Biochemist: The target is a bacterial nucleotidyltransferase, with this sequence: MVQRIAGMRRELSERFSVTRIGVFGSFARGEAHPDSDVDILVELAEPTYDNYMDLKFPLEEVLERPVDLVMADAVKPRLKPIIAQEVLYA

The starting design is a 70-residue minibinder: MSLDEALERVERAVERIIEESDDVDEVKRRVRGLLRPLFERYGIGAVRRLARAQERFYREVRRRVGARAQ

In silico complex, binder last:
Amino acid sequence: MVQRIAGMRRELSERFSVTRIGVFGSFARGEAHPDSDVDILVELAEPTYDNYMDLKFPLEEVLERPVDLVMADAVKPRLKPIIAQEVLYA
Amino acid sequence: MSLDEALERVERAVERIIEESDDVDEVKRRVRGLLRPLFERYGIGAVRRLARAQERFYREVRRRVGARAQ
């Protein structure tokens, strides 16, 4: 999971302005079901709607499942430490 | 205006666009163009709802406009 994202890290940075990207939630905890969506935390240097939306599709193609893409700046303050404890950065 | 009300307006506009066009790619571009300003207005906190709406609209466009193009 994380290794597949790491393999595309240069493309993500150059095409979509990604500065950090990681997996959290059930996949990060090792509790995912075969049908689970992948929770992805992302930071963008240029957080435009187009960069967010155009990033989501390549991730879903590589990971072969739906991606719940979450912008780090949109995480509610109460949830930040919970996610930070489990996130696996690529 | 609330994000709920803004999305309802976009949905109605998408319905009209679907009825008016046979070009899936053009309709998709128009849908993205309706949602982009909402991201600018409502901010990064709205992005997941906007993405879900776009995915829903794109499915409807492929189903309804794509079917006519065949």
């Amino acid at each position: 999971m994380v290794q597949r994202i790491a393999g595309m890290r240069r493309e993500l940075s150059e095409r979509f302005s990604v500065t950090r990207i990681g997996v959290f939630g059930s996949f990060a905890r090792g509790e995912a079901h075969p049908d689970s969506d992948v929770d992805i935390l992302v930071e963008l240097a240029e957080p435009t709607y187009d960069n967010y939306m155009d990033l989501k599709f390549p991730l879903e193609e590589v990971l072969e499942r739906p991606v719940d893409l979450v912008m780090a700046d949109a995480v509610k303050p109460r949830l930040k430490p919970i996610i930070a404890q489990e996130v696996l950065y690529a | 205006m609330s994000l709920d009300e803004a999305l309802e307006r976009v949905e109605r506009a998408v319905e009209r666009i679907i009825e008016e066009s046979d070009d899936v790619d053009e309709v998709k571009r128009r849908v993205r163009g309706l949602l982009r300003p909402l991201f600018e207005r409502y901010g990064i906190g709205a992005v997941r709802r906007l993405a879900r709406a776009q995915e829903r609209f794109y499915r409807e466009v492929r189903r309804r406009v794509g079917a006519r193009a065949q």

How does it sit?

Structural biologist: Its second and third helices face the target, mainly around the target's Tyr49 to Lys56 and Asp68 to Ala74. The structures and the changes in binding are all predictions, not measurements.

Biochemist: The first candidate is R48L. The binder's Arg48 forms a salt bridge with the target's Asp68 and packs against its Val70. Is the mutation expected to enhance or reduce affinity?

Structural biologist: It is expected to reduce it sharply, and no reliable pose emerges. Leucine cannot pair with a carboxylate, which probably matters here.

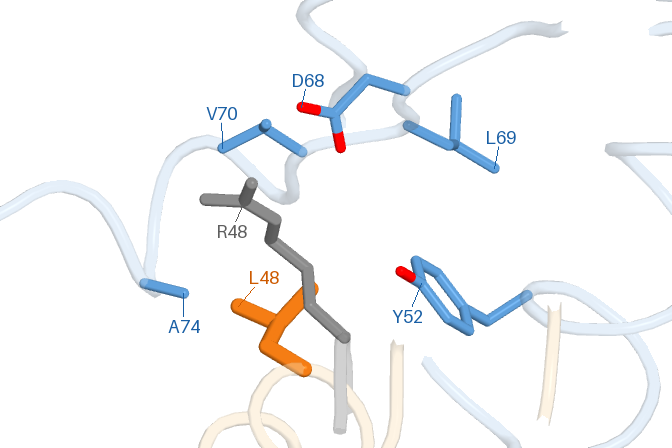
R48L near the target's Asp68 and Val70, with the old side chain gray, the new one orange and target residues blue. Here and below, any dashes link polar atoms that lie close in one sampled model; the discussion ignores those that don't recur across predictions.

Biochemist: The binder's Glu55 pairs with the target's Lys56 but lies near its like-charged Glu60. Is predicted binding gained or reduced with E55Q?

Structural biologist: Reduced. The placement becomes uncertain, so there are no trustworthy contacts to explain why.

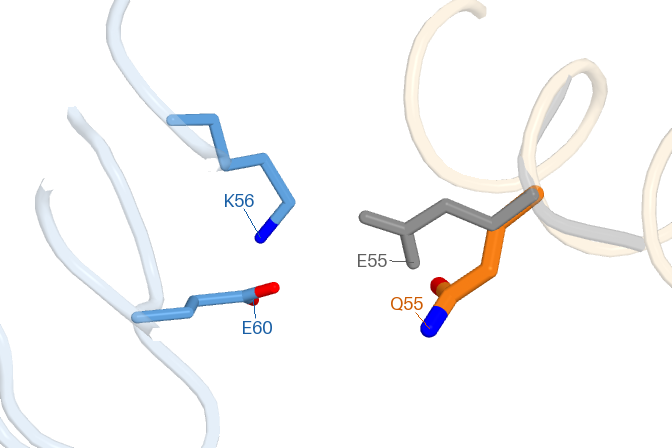
E55Q laid onto the earlier design's pose, with the target's Lys56 and Glu60.

Biochemist: The binder's Leu50 packs against the target's Tyr49 and makes a backbone hydrogen bond to it. Would L50F bind any differently from the running best?

Structural biologist: Yes, far more weakly in the prediction, with no dependable pose. A rigid ring may not fit where leucine does.

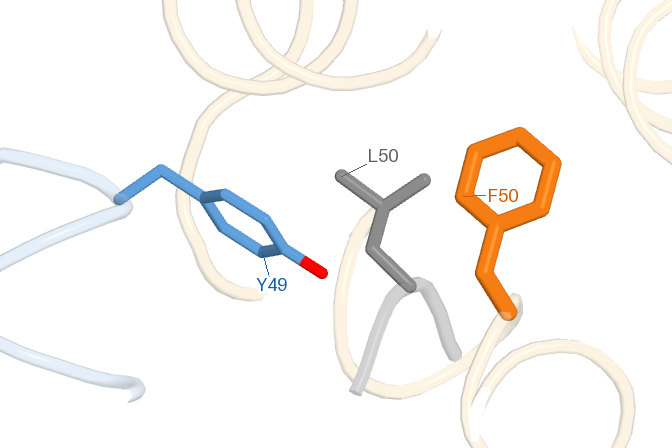
L50F laid onto the earlier design's pose, with the target's Tyr49.

Biochemist: The binder's Arg32 lies against the target's Tyr49 and Met53 and bridges to its Asp50 and Asp54. Is R32A a stronger binder?

Structural biologist: No, it is predicted to be much weaker, and its position is unresolved. Alanine presumably gives up both the charge pairing and the long packing surface.

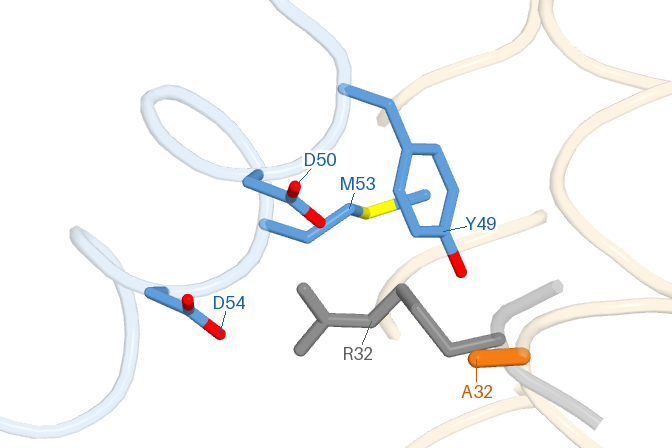
R32A with the target's Tyr49, Asp50, Met53 and Asp54.

Biochemist: The binder's Val47 touches the target's Tyr52 and Met71. Should V47A enhance or reduce affinity?

Structural biologist: It is expected to enhance it, and becomes the running best. Ala47 touches only Tyr52, while the binder's Arg52 gains a salt bridge to the target's Asp68. A smaller, helix-friendly residue may let the helix settle more comfortably.

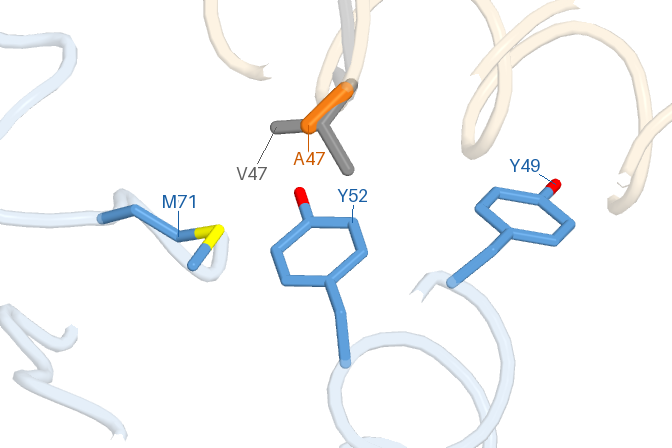
V47A with the target's Tyr49, Tyr52 and Met71.

Biochemist: Now with Ala47 in place, take L35V. The binder's Leu35 packs against the target's Tyr49. Is binding gained or reduced?

Structural biologist: Reduced, by prediction. Val35 still meets Tyr49, but the binder's Leu50 loses its hold on that residue, and its Ala51 leaves the target's Tyr52. The binder's Phe57 and Tyr58 pick up contacts around the target's Lys56 and Phe57, suggesting that the shorter side chain shifts the pose.

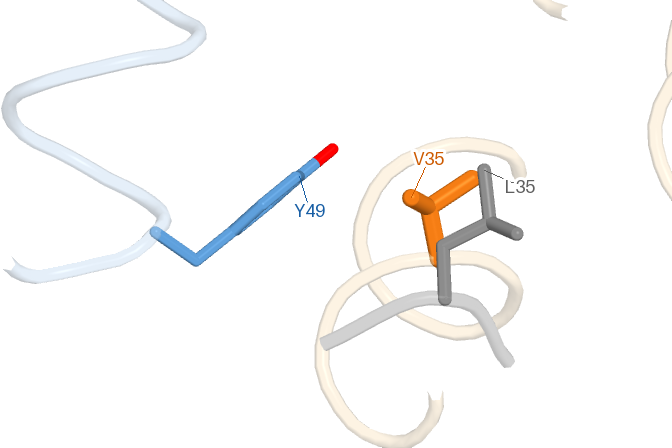
L35V beside the target's Tyr49.

Biochemist: The binder's Ser2, in a loop, makes no lasting target contact. Would S2D change binding?

Structural biologist: No, predicted binding is essentially the same, and serine stays. Aspartate doesn't engage the target either, which probably explains the indifference.

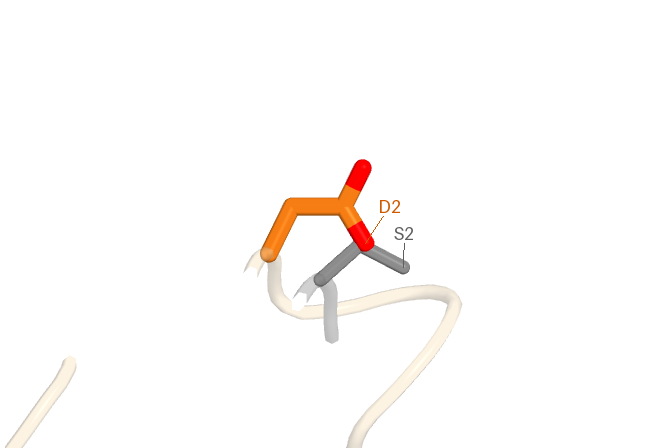
S2D, with no target residue near enough to draw.

Biochemist: The binder's Tyr58, on the third helix, also lacks a steady contact. Is Y58F a stronger binder?

Structural biologist: No, it is modelled as weaker. Phe58 forms no stable contact, and the binder's Leu50 loses its backbone hydrogen bond to the target's Tyr49. How removing a hydroxyl does that is unclear.

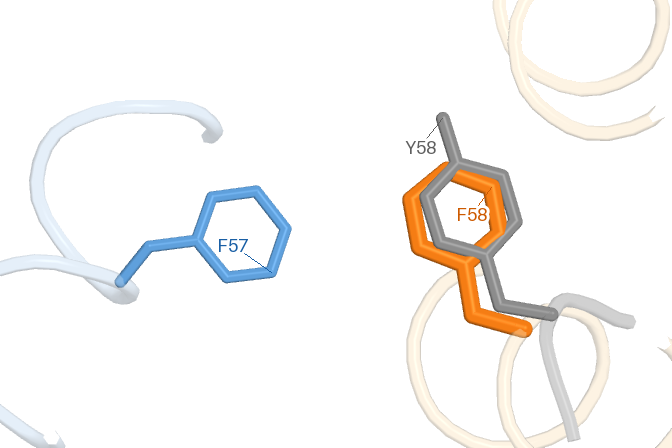
Y58F with the target's Phe57.

Biochemist: The binder's Ile17, on the first helix, has no consistent target contact. Is I17A expected to enhance or reduce affinity?

Structural biologist: It is expected to do neither, so the running best stands. Ala17 is likewise away from the interface.

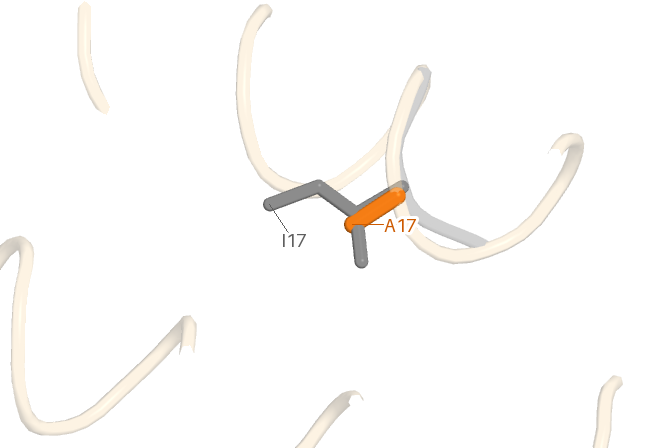
I17A, with no target residue within drawing range.

Biochemist: The binder's Glu55 currently packs and pairs with the target's Lys56, still near its Glu60. Is binding gained or reduced with E55S?

Structural biologist: Greatly reduced, the prediction says. Ser55 touches Lys56 and hydrogen-bonds to Glu60, and the binder's Tyr58 reaches the target's Phe57. However, the binder's Arg32 and Leu50 stop packing on the target's Tyr49, and Leu50's hydrogen bond goes too. The new contacts seem to come at the expense of more central ones.

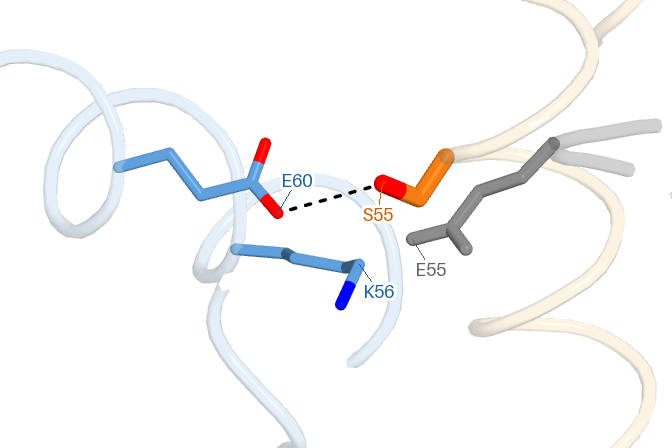
E55S with the target's Lys56 and Glu60.

Biochemist: In the binder, Ile44 rests on the target's Met71 and Ala74, while Gly66 has no steady partner. Would I44S+G66A bind differently from the running best?

Structural biologist: Yes, more strongly as modelled, and both mutations carry forward. Ser44 keeps Met71 and hydrogen-bonds to the target's Asp73. The binder's Phe39 gains Met71, while its Arg52 loses the bridge to Asp68. Ala66 has no lasting contact but might steady its helix. Either mutation could be responsible.

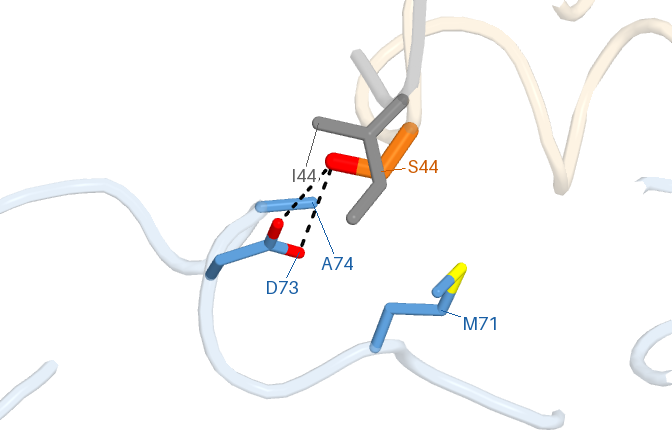
I44S with the target's Met71, Asp73 and Ala74.

Biochemist: Then comes E55I, replacing the binder's glutamate that pairs with the target's Lys56 near its Glu60. Is this variant a stronger binder?

Structural biologist: Yes, it is predicted to be stronger and becomes the running best. Ile55 only grazes Lys56, so the salt bridge is dispensable. Relieving repulsion from Glu60 can't be the whole story, since glutamine and serine also remove the charge, albeit in earlier designs. Hydrophobic character may help, but the contacts don't settle it.

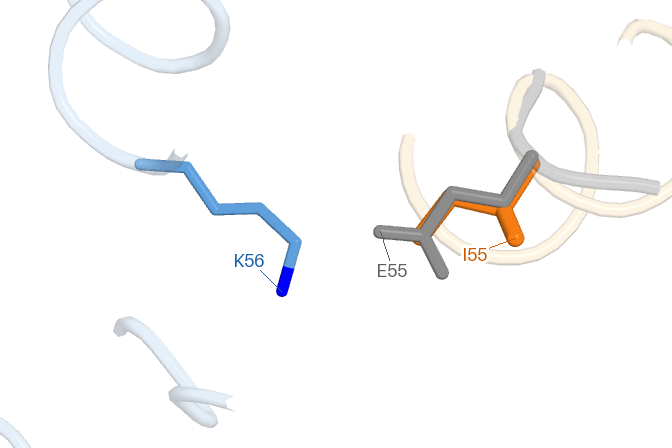
E55I beside the target's Lys56.

Biochemist: The binder's Ala51 sits against the target's Met53. Should A51Y enhance or reduce affinity?

Structural biologist: A large reduction is expected. Tyr51 touches both Met53 and the target's Lys56, but its bulk probably crowds a closely fitting spot.

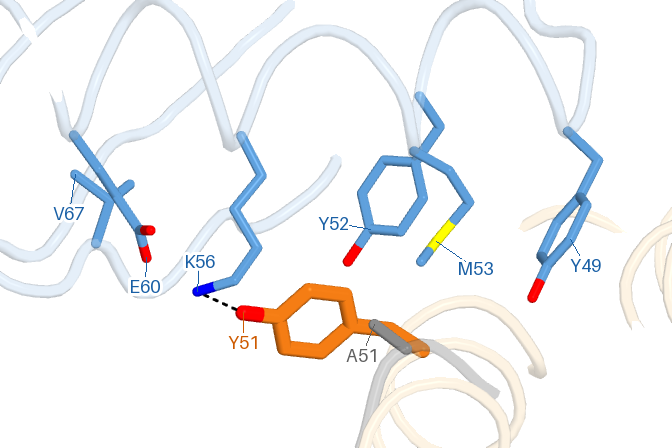
A51Y amid the target's Tyr52, Met53, Lys56 and Glu60.

Biochemist: The binder's Arg36 lies along the target's Tyr49 and pairs with its Asp50. Is predicted binding gained or reduced with R36V?

Structural biologist: Reduced. Val36 keeps the Tyr49 contact, so the missing salt bridge is the likely cost.

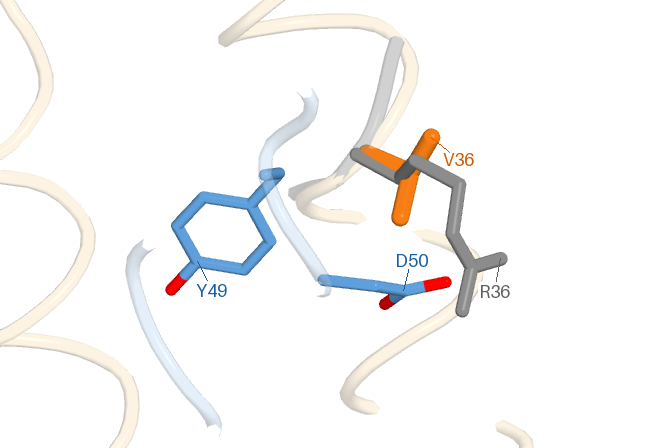
R36V with the target's Tyr49 and Asp50.

Biochemist: Would R36N, replacing that same arginine, bind differently from the running best?

Structural biologist: Yes, it is computed to bind far more weakly. Asn36 also touches the target's Tyr49 without pairing with Asp50. Being polar and poor at forming helices may explain why it fares worse than valine.

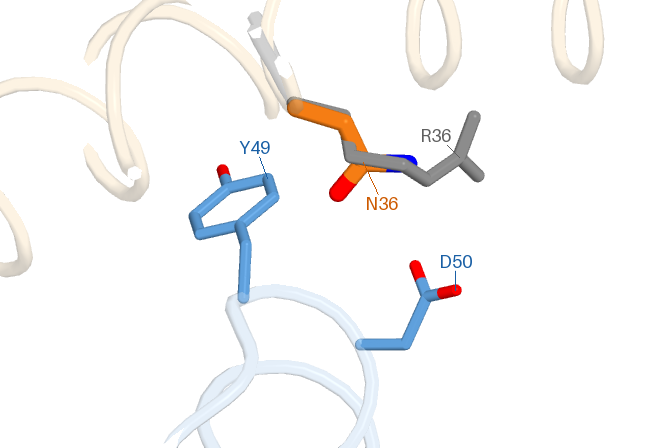
R36N with the target's Tyr49 and Asp50.

Biochemist: The binder's Arg48 still meets the target's Asp68 and Val70. Is R48W a stronger binder?

Structural biologist: No, it is predicted to be far weaker, without a credible pose. As with leucine, nonpolar surface apparently cannot replace the charge.

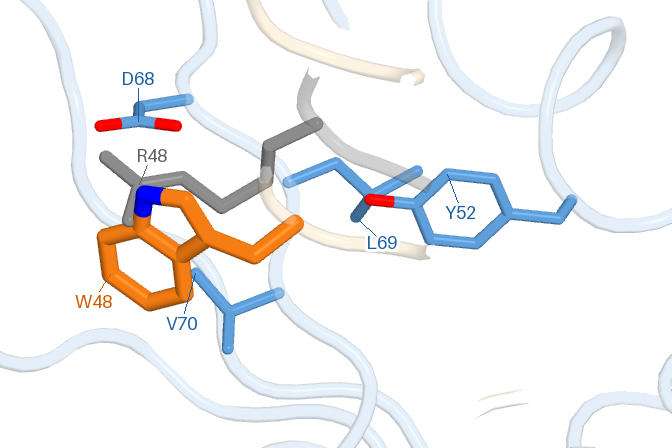
R48W with the target's Tyr52, Asp68, Leu69 and Val70.

Biochemist: The binder's Leu35 and Ala47 touch the target's Tyr49 and Tyr52, respectively. Is L35S+A47L expected to enhance or reduce affinity?

Structural biologist: It is expected to reduce it greatly, leaving the pose undetermined. Serine may remove packing and leucine may add crowding, consistent with the single mutations at those positions, but their effects can't be separated.

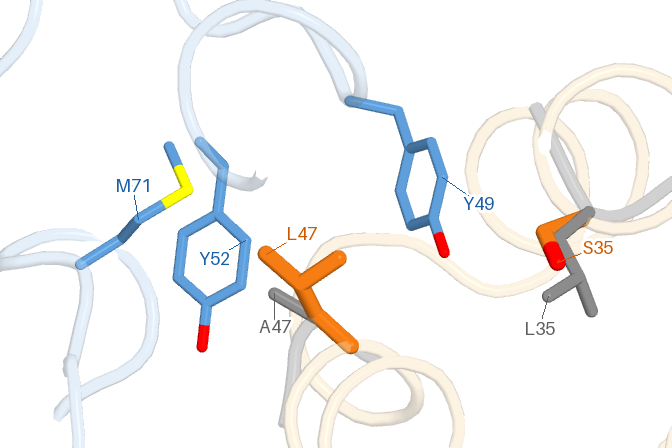
L35S+A47L with the target's Tyr49, Tyr52 and Met71.

Biochemist: R48K replaces the binder's arginine against the target's Asp68 and Val70. Is binding gained or reduced?

Structural biologist: Predicted binding is reduced, though less than with leucine or tryptophan. Lys48 touches Asp68 and keeps the salt bridge but loses Val70. Charge seems to do part of the job, with arginine's reach and flat guanidinium adding the rest.

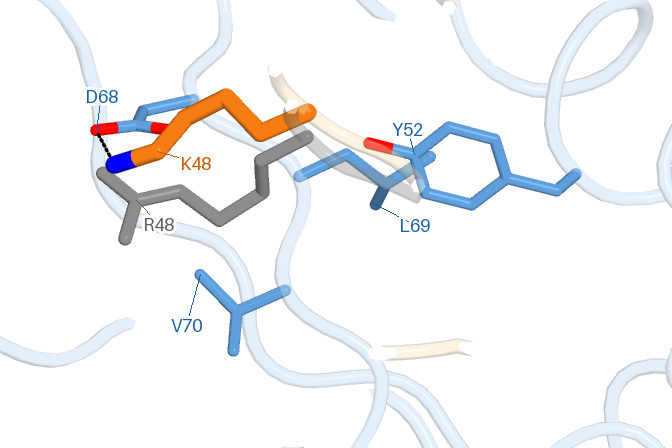
R48K with the target's Tyr52, Asp68, Leu69 and Val70.

Biochemist: The binder's Arg32 contacts the target's Tyr49, Asp50, Met53 and Asp54, and its Leu50 packs and hydrogen-bonds with Tyr49. Would R32L+L50N bind differently from the running best?

Structural biologist: Yes, far more weakly by prediction, with no convincing placement. Losing the salt bridges or the leucine's hydrophobic packing could each contribute, and the pair doesn't tell us which dominates.

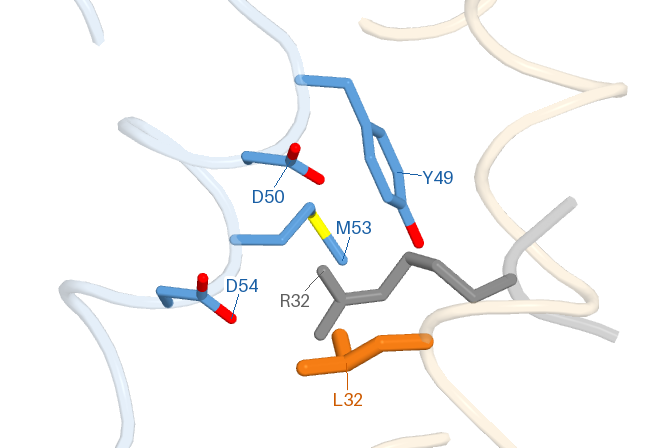
R32L with the target's Tyr49, Asp50, Met53 and Asp54.

Biochemist: Which design is best overall?

Structural biologist: The one carrying I44S+V47A+E55I+G66A. It has a confidently modelled interface and is predicted to bind far better than the start. Its sequence is: MSLDEALERVERAVERIIEESDDVDEVKRRVRGLLRPLFERYGSGAARRLARAQIRFYREVRRRVAARAQ

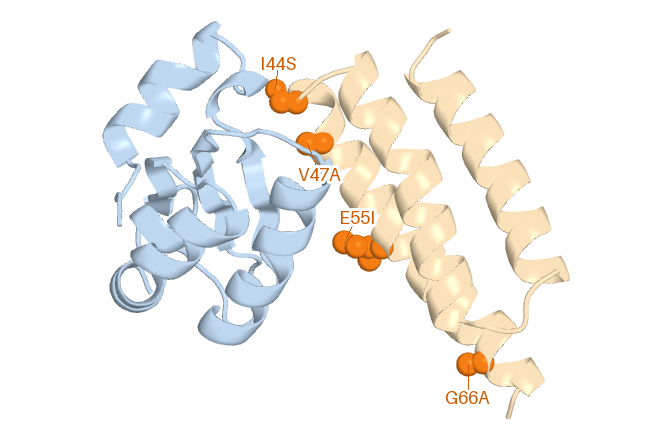
The final complex, with the target pale blue, the binder pale orange and side chains that differ from the start as orange spheres.

Biochemist: So what does this target want from a binder?

Structural biologist: The predictions favor a close fit around the target's Tyr49, supplied by the binder's Arg32, Leu35, Arg36, Phe39, Leu50 and Gln54, although Phe39 and Gln54 are never varied. They also favor arginines facing the target's aspartates: Arg32 to Asp50 and Asp54, Arg36 to Asp50, and Arg48 to Asp68, where even lysine falls short.

Alanine suits binder positions 47 and 51, against the target's Tyr52 and Met53. Isoleucine is preferred at 55. Ser44 offers a hydrogen bond to the target's Asp73, though its benefit is seen only together with Ala66.

The predictions argue against replacing those arginines, shortening Leu35, putting aromatic rings at 50 or 51, using glutamine or serine at 55, and removing Tyr58's hydroxyl. Above all, extra contacts at the edge don't appear to repay a loosened hold on the target's Tyr49.